The target was a phage regulatory CII family protein from Desulfovibrionaceae.

Target sequence: MRETVTRITQNMVLGARQSKWVAEQIGKPYPTMMRELNPYDQSAKLGADTLLEIMRVTRDISALEFMAKELGYQLAPVESRKASGLGEE

Starting nanobody, numbered sequentially: QVQLAESGGGLVQPGGSLRLSCSASGGDFEEYIMGWYRQAPGKQRELVASILSALVDRTNYADSVKGRFTISRDNVEKRVYLEMNNLKPEDTAVYYCNAGNPSTSYWGQGTQVTVSS

Here is the predicted structure of the unmutated complex.
Amino acid sequence: MRETVTRITQNMVLGARQSKWVAEQIGKPYPTMMRELNPYDQSAKLGADTLLEIMRVTRDISALEFMAKELGYQLAPVESRKASGLGEE
Amino acid sequence: QVQLAESGGGLVQPGGSLRLSCSASGGDFEEYIMGWYRQAPGKQRELVASILSALVDRTNYADSVKGRFTISRDNVEKRVYLEMNNLKPEDTAVYYCNAGNPSTSYWGQGTQVTVSS
Repeated sequence: MRETVTRITQNMVLGARQSKWVAEQIGKPYPTMMRELNPYDQSAKLGADTLLEIMRVTRDISALEFMAKELGYQLAPVESRKASGLGEE
Repeated sequence: QVQLAESGGGLVQPGGSLRLSCSASGGDFEEYIMGWYRQAPGKQRELVASILSALVDRTNYADSVKGRFTISRDNVEKRVYLEMNNLKPEDTAVYYCNAGNPSTSYWGQGTQVTVSS
């Protein structure tokens, strides 16, 4: 059975005790999010922005790690920066 | 175990402003997405705004408050704020502070906001 980004992301959300809370934080109705996460639903697709939001909210980057490995890369955390180093302007 | 305490509610005229504050104690404050919810009489509680700490803080707002409300957090003092501008009667509700992660949520007791002439 082939792993997919969608299936990995579904598992990330199903592992949460508060999956409805996850949907709330990303601004999606829970049934809509779960249809997009169903890898067998031909009419609903997991968007890249939704994927990113799920990873942020769950603090689980398993889908990103999978994507990097599939492309021949590995991930490294970004070092913390001091507040005065934020260059928004 | 996180304990949350809201303050800053009150009575204000339409078009006015209020700033809500929530102090948190216990737990690892940065672990949680901090949020403000509101519940008007006879309605379901709804998410108003939330903020996640990251390299750049991430905020979400309900469509009904975008451009009028601003959420912010202070991770050193363990506080979260909701700056509410251009208030409307439909903003009248009890406002609740929330600290959440994928496993659990903690709630404050709520603070009343009333927008009336």

All structures and binding effects described here were computed, and none were measured.

## Mutant 1: CDR2

The first changes to the binder were Ser53→Tyr/Leu55→Arg. Ser53 had only grazed target Arg59, while Leu55 had rested on target Val78. Predicted binding came out stronger than for the starting design, and both changes were kept.

Tyr53 lay against target Val57 and Arg59 and hydrogen-bonded to the Val57 backbone, and binder Glu31 gained a salt bridge to Arg59. Arg55 found no steady partner, so the likelier contributor was tyrosine, reaching a surface that serine could not.

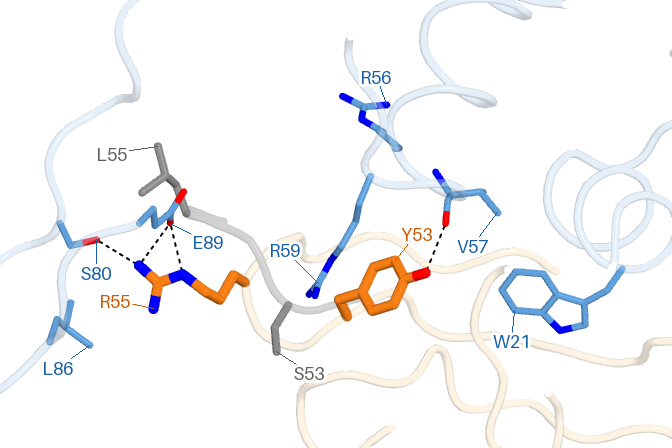
Ser53→Tyr/Leu55→Arg near target Arg56, Val57 and Arg59, with old side chains gray, new ones orange and target residues blue. Dashes in these pictures mark polar contacts in a single prediction; a bond that most other predictions lack is treated as absent in the text.

## Mutant 2: CDR1 and CDR3

In Ile33→Leu/Ser103→Asp/Thr104→His, the original isoleucine had packed against target Trp21, Gln25 and Val57. Ser103 had brushed target Arg17 and Gln18, and Thr104 had formed a backbone hydrogen bond with Gln18. The predictions pointed to a large loss in affinity.

Leu33 and His104 preserved their predecessors' contacts and Asp103 remained peripheral, leaving the loss unexplained.

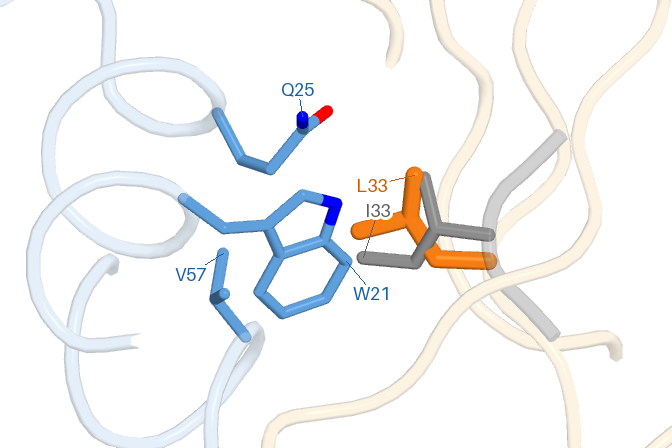
Ile33→Leu with target Trp21, Gln25 and Val57.

## Mutant 3: CDR1 and CDR3

Ile33→Leu/Ser103→Thr again altered the isoleucine against target Trp21, Gln25 and Val57 and the serine beside target Arg17 and Gln18. This combination was judged strongly unfavorable for predicted binding.

No reliable bound arrangement emerged. Position 33 may prefer a β-branched side chain, although both leucine mutants had also lost Ser103.

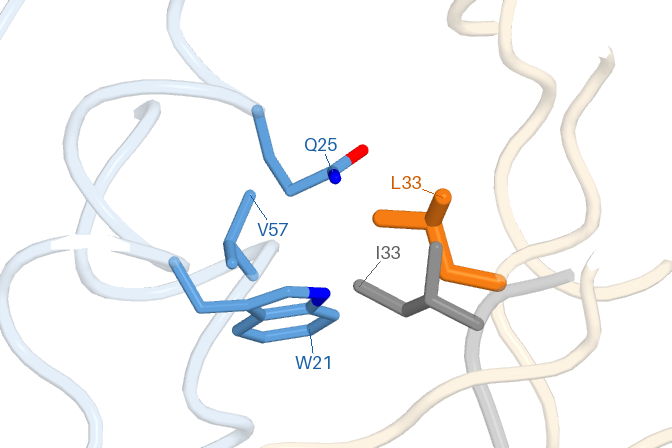
Ile33→Leu beside target Trp21, Gln25 and Val57.

## Mutant 4: CDR2 and CDR3

Before Arg58→Ile/Asn101→Gly/Ser103→Ile, Arg58 had formed a salt bridge with target Glu53 and lain against target Arg56 despite their like charges. Asn101 had made a backbone hydrogen bond to target Gln18, which Ser103 touched lightly. The mutant was expected to attach far less firmly.

Its placement was uncertain. Isoleucine could not supply the salt bridge, and glycine may have loosened CDR3.

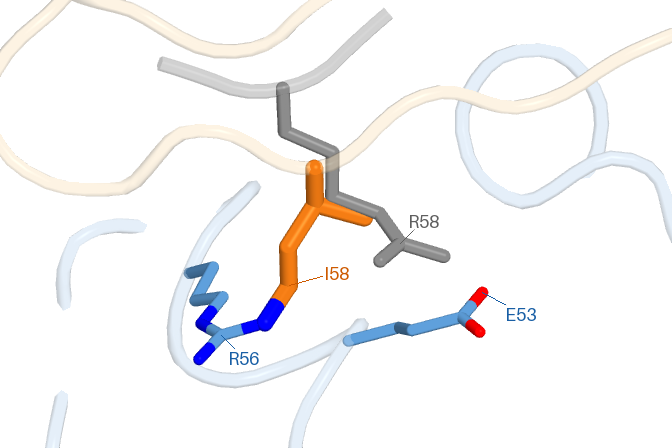
Arg58→Ile with target Glu53 and Arg56.

## Mutant 5: CDR2 and CDR3

Ser50→Glu/Ser103→Met replaced a serine hydrogen-bonded to target Gln25 and another at the margin of target Arg17 and Gln18. Modelled binding came out much weaker than for the best design so far.

The complex could not be modelled with confidence. Glutamate may have been too long for position 50, or repelled by target Glu24.

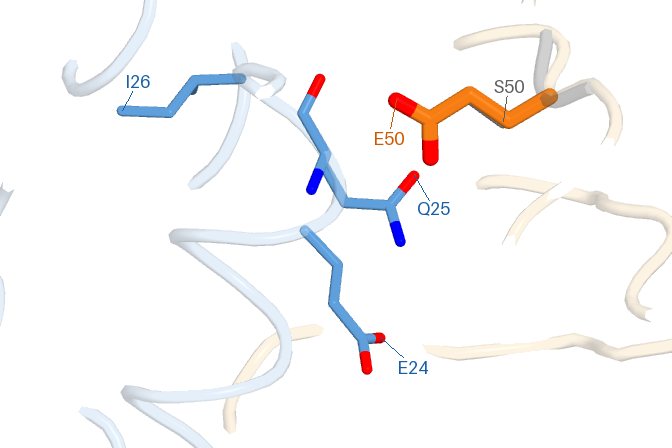
Ser50→Glu laid onto the earlier design's pose, with target Glu24, Gln25 and Ile26.

## Mutant 6: CDR2 and CDR3

Tyr53→His/Gly100→Ala/Ser105→Ala altered the tyrosine against target Val57 and Arg59, a glycine skimming target Trp21, and a serine hydrogen-bonded to target Gln18. The likely result, by prediction, was a steep fall in affinity.

His53 retained the packing but bonded to the backbone of target Arg56 instead of Val57. Ala100 met Trp21, and Ala105 scarcely reached Gln18. Binder Tyr37 lost its hydrogen bond to target Gln25, and binder Arg58 its packing on Arg56, suggesting a shift across the interface.

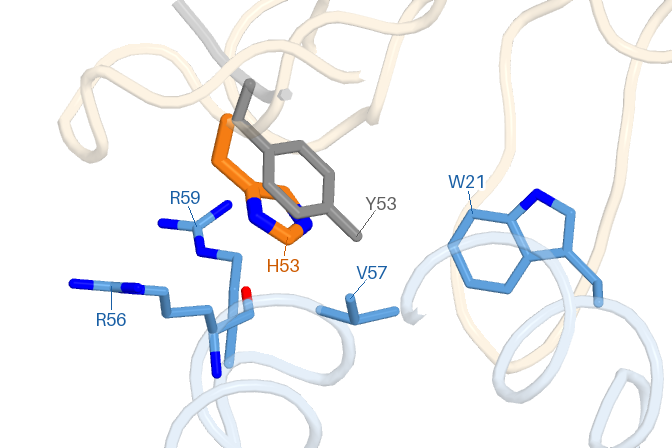
Tyr53→His with target Arg56, Val57 and Arg59.

## Mutant 7: CDR2 and CDR3

Tyr53→Asn/Thr104→Val exchanged the ring covering target Val57 and Arg59 and the threonine that shared a backbone hydrogen bond with target Gln18. The pair was rated unfavorable for predicted binding.

Val104 kept that bond, which needed no particular side chain. Asn53 only grazed target Arg59 and Arg81, so losing tyrosine's packing and hydrogen bond was the probable cause.

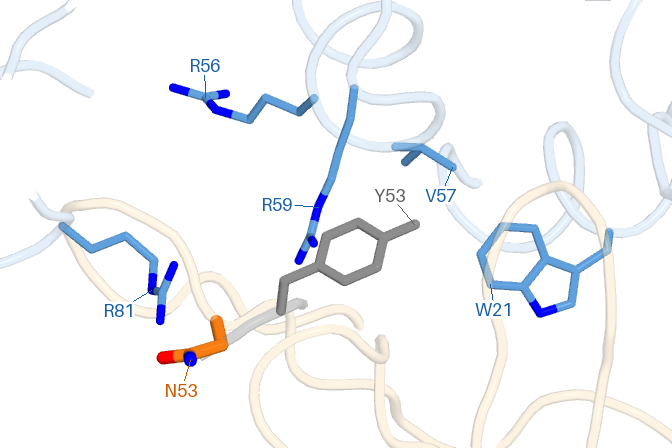
Tyr53→Asn with target Val57, Arg59 and Arg81.

## Mutant 8: CDR2 and CDR3

Ser50→Gln/Tyr53→His/Gly100→Arg affected the hydrogen bond to target Gln25, the contacts with target Val57 and Arg59, and a faint contact with target Trp21, respectively. This binder was predicted to hold the target much less firmly.

No dependable complex was obtained. The longer side chains at 50 and 100 may have crowded the target helix bearing Trp21 and Gln25.

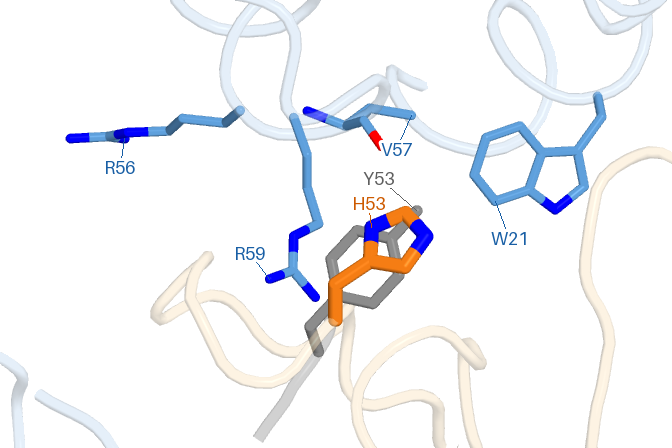
Tyr53→His near target Trp21, Val57 and Arg59.

## Mutant 9: CDR2 and CDR3

Arg58→Lys/Ser105→Gly replaced the salt-bridge partner of target Glu53 and the serine bonded to target Gln18. Computed binding came out far weaker than for the best design so far.

The binding mode was unresolved although lysine preserved the charge. Arginine's reach and flat guanidinium group may have mattered, or Gly105 may have made the loop too flexible.

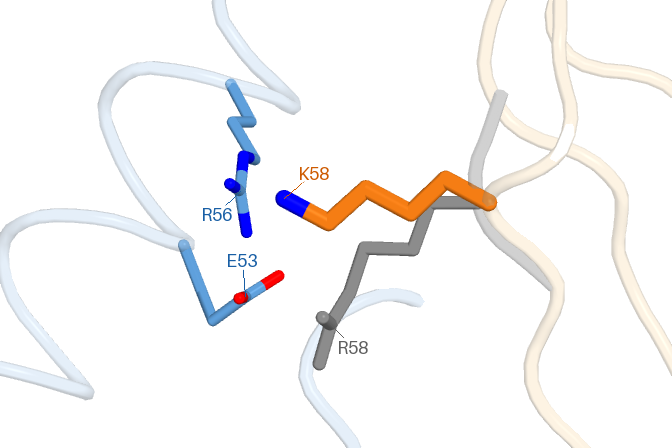
Arg58→Lys laid onto the earlier design's pose, with target Glu53 and Arg56.

## Mutant 10: CDR2 and CDR3

Before Leu52→Gln/Arg58→Leu/Ser105→Tyr, Leu52 and Arg58 had both leaned on target Arg56, with Arg58 also pairing with target Glu53. Ser105 had hydrogen-bonded to target Gln18. The modelling suggested a loss in affinity.

Gln52 and Leu58 still lay against Arg56, and Tyr105 rested on Gln18, but binder Asn101 and Thr104 lost their backbone bonds to Gln18. The missing salt bridge plausibly contributed, since nonpolar packing could not replace a charge pair.

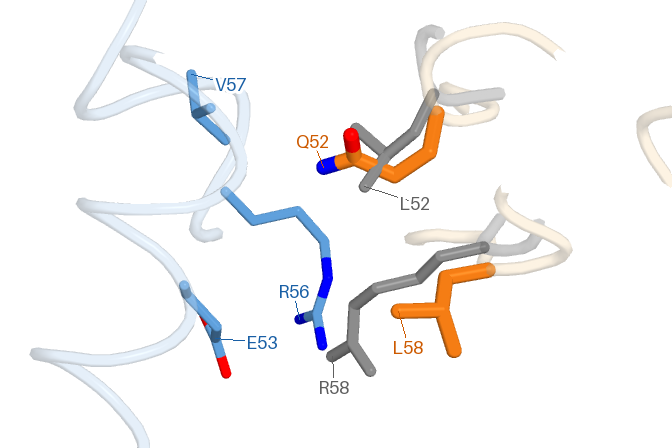
Arg58→Leu/Leu52→Gln with target Glu53, Arg56 and Val57.

## Mutant 11: CDR3

Thr104→Ile/Ser105→Val replaced neighbors that had both hydrogen-bonded to target Gln18, Thr104 through a backbone interaction. The pair was judged favorable for predicted binding and was carried forward.

Val105 packed against target Gln18 and Trp21, Ile104 hardly touched Gln18, and binder Asn98 gained a hydrogen bond to Trp21. In the binder, Asn101 also lost its bond to Gln18, Ile33 its packing on target Gln25, and Pro102 its packing on Trp21. Nonpolar contact with the tryptophan, together with the new bond, apparently outweighed these losses.

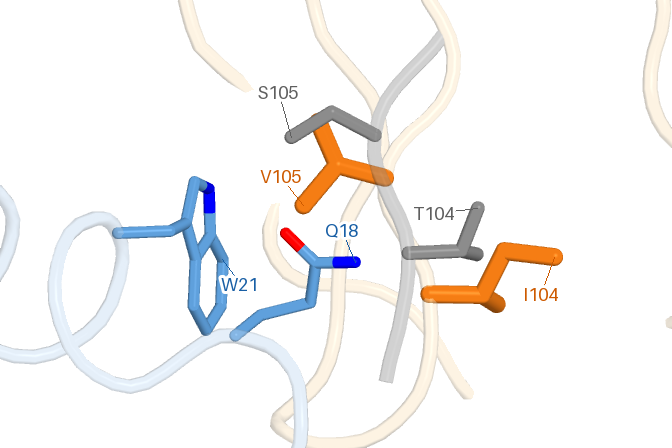
Thr104→Ile/Ser105→Val with target Gln18 and Trp21.

## Mutant 12: CDR2 and CDR3

In Asp57→Arg/Pro102→Asn, the aspartate had no steady target contact. The proline had nestled against target Ala16 and Thr58, pairing its backbone with those of target Arg17 and Gln18. The mutant was expected to attach less firmly.

Arg57 likewise found no partner. Asn102 kept the packing and the Arg17 bond but lost the Gln18 bond, perhaps because proline's ring had held the loop in shape.

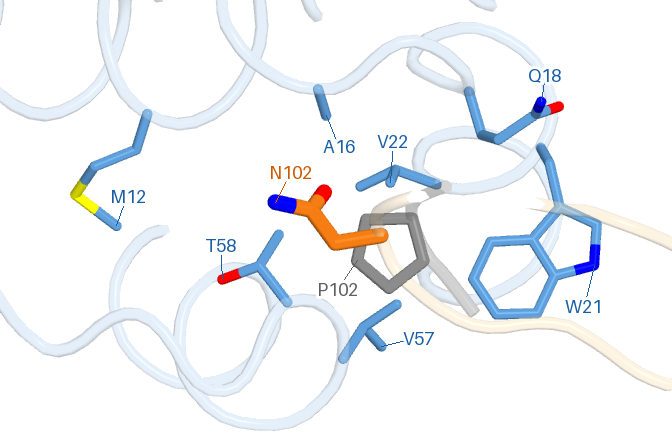
Pro102→Asn with target Ala16, Gln18 and Thr58.

## Mutant 13: CDR1 and CDR2

Before Ile33→Val/Ser50→Asn/Val56→Ile, Ile33 had contacted target Trp21 and Val57, Ser50 had bonded to target Gln25, and Val56 had lacked a steady partner. Predicted binding came out stronger than for the best design so far, and all three changes were retained.

Val33 packed only against Trp21, while Asn50 hydrogen-bonded to both the side chain and backbone of Gln25. Ile56 reached target Arg56, and binder Arg58 added packing against target Glu53. Modest lengthening at 50 and 56 seemed to improve the fit, although no change was tested alone.

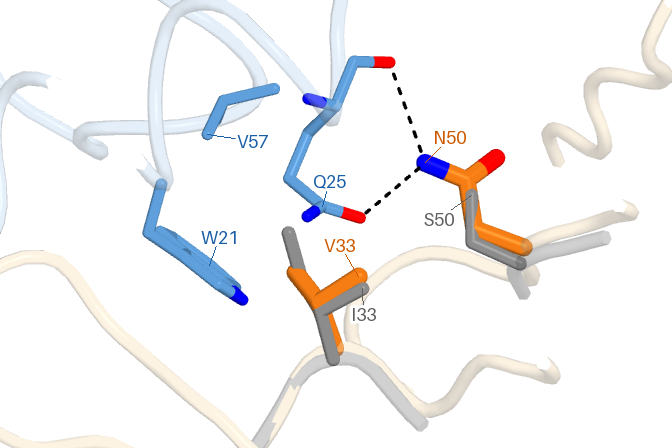
Ile33→Val/Ser50→Asn with target Trp21, Gln25 and Val57.

## Mutant 14: CDR3

Asn101→Ile/Pro102→Phe replaced an asparagine now just brushing target Gln18 and Trp21, and the proline seated against target Ala16 and Thr58. The predictions indicated a large loss in affinity.

The binder could not be placed reliably. Phenylalanine was possibly too bulky for the site and lacked proline's backbone constraint.

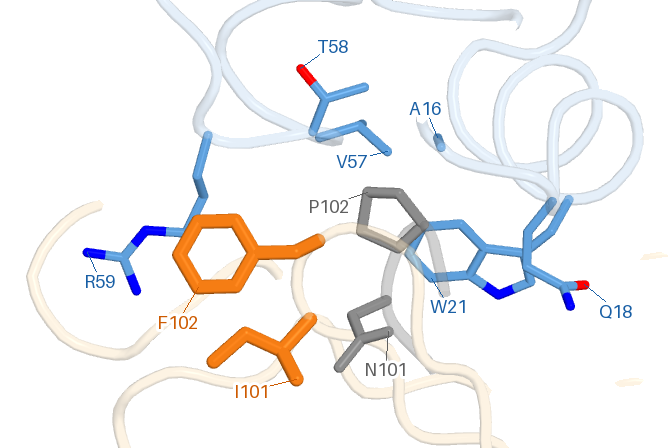
Asn101→Ile/Pro102→Phe with target Ala16, Gln18, Trp21 and Thr58.

## Mutant 15: All three CDRs

Val33→Met/Arg55→Trp/Pro102→Val altered the valine on target Trp21, an arginine grazing target Arg59, and the proline bonded to the target's Arg17 and Gln18 backbone. The set was rated unfavorable for predicted binding.

Met33 spanned target Trp21, Gln25 and Val57, Trp55 met target Arg81, and Val102 reproduced proline's contacts. However, binder Ile56 no longer packed against target Arg56, nor binder Arg58 against target Glu53. The larger residues may have displaced CDR2, and proline's rigidity may again have been missed.

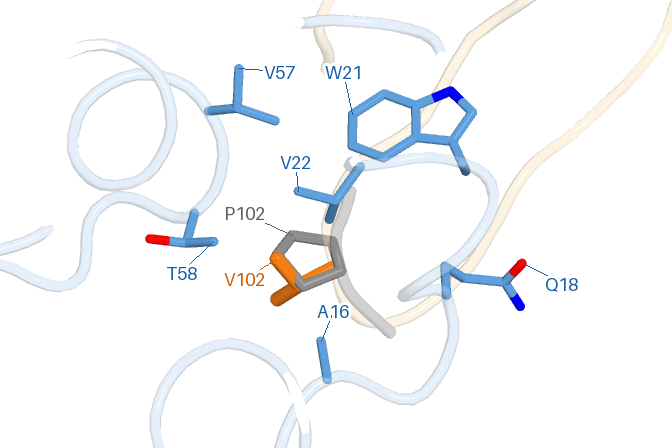
Pro102→Val with target Ala16, Gln18 and Thr58.

## Mutant 16: CDR2 and CDR3

Arg58→Asp/Gly100→Ile replaced the arginine engaging target Glu53 and Arg56 and the glycine beside target Trp21. This binder was predicted to attach far less firmly.

No trustworthy pose was found. Aspartate would probably repel Glu53, and isoleucine may have clashed with Trp21.

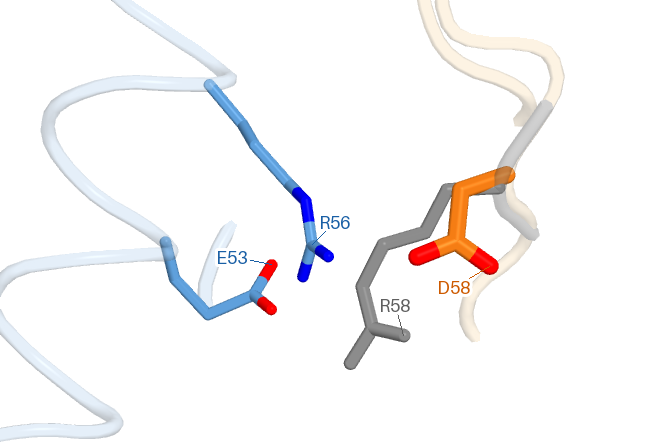
Arg58→Asp laid onto the earlier design's pose, with target Glu53 and Arg56.

## Mutant 17: CDR2 and CDR3

Tyr53→Ser/Ser103→Gly restored the original residue in place of the tyrosine on target Val57 and Arg59, and removed a side chain bordering target Arg17 and Gln18. Modelled binding came out much weaker than for the best design so far.

Ser53 barely reached Arg59, Gly103 stayed peripheral, and binder Val33 gained contact with target Gln25. Losing tyrosine's contacts was the likeliest explanation, possibly compounded by a looser CDR3.

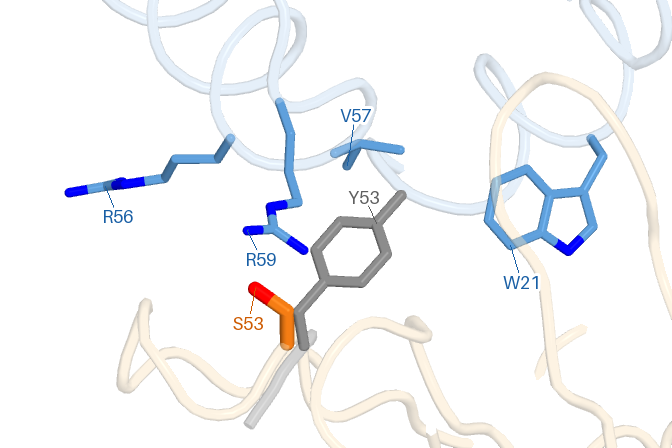
Tyr53→Ser with target Val57 and Arg59.

## What the predictions favored

The best design overall was mutant 13, carrying Ile33→Val/Ser50→Asn/Ser53→Tyr/Leu55→Arg/Val56→Ile/Thr104→Ile/Ser105→Val. It had a confidently modelled interface and was predicted to bind far better than the starting nanobody.

Final sequence: QVQLAESGGGLVQPGGSLRLSCSASGGDFEEYVMGWYRQAPGKQRELVANILYARIDRTNYADSVKGRFTISRDNVEKRVYLEMNNLKPEDTAVYYCNAGNPSIVYWGQGTQVTVSS

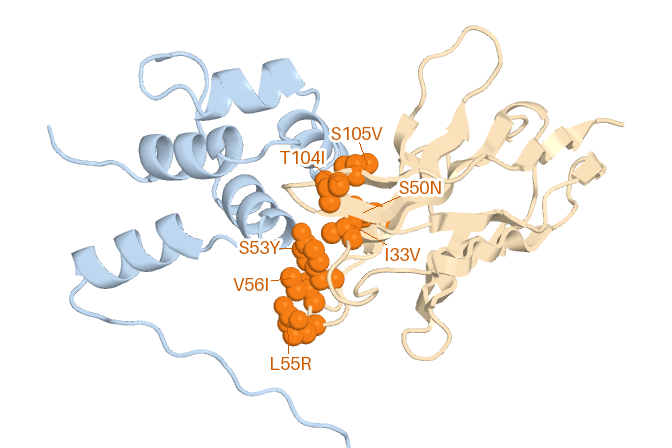
The final complex, with the target pale blue, the binder pale orange and side chains that differ from the start as orange spheres.

Because changes were always combined, preferences at single positions remained inferences. Around target Trp21, the predictions favored compact β-branched residues at binder positions 33 and 105, with Asn98 as a hydrogen-bond partner. Target Gln25 suited a short polar residue at 50, alongside framework Tyr37, which also bonded to target Glu24. The target loop from Ala16 to Gln18 was best met by proline at 102.

On the target's Glu53 to Arg59 stretch, the predictions favored binder Arg58 against Glu53, aliphatic residues at binder 52 and 56 against Arg56, and binder Tyr53 across Val57 and Arg59, with binder Glu31 supplying a complementary charge.

They disfavored long side chains at binder 50, leucine or methionine at 33, and every tested replacement of binder Tyr53, Arg58, Gly100, Asn101, Pro102 or Ser103. Gly100 and Ser103 made little contact, so their apparent value may have lain in leaving room and preserving the shape of CDR3.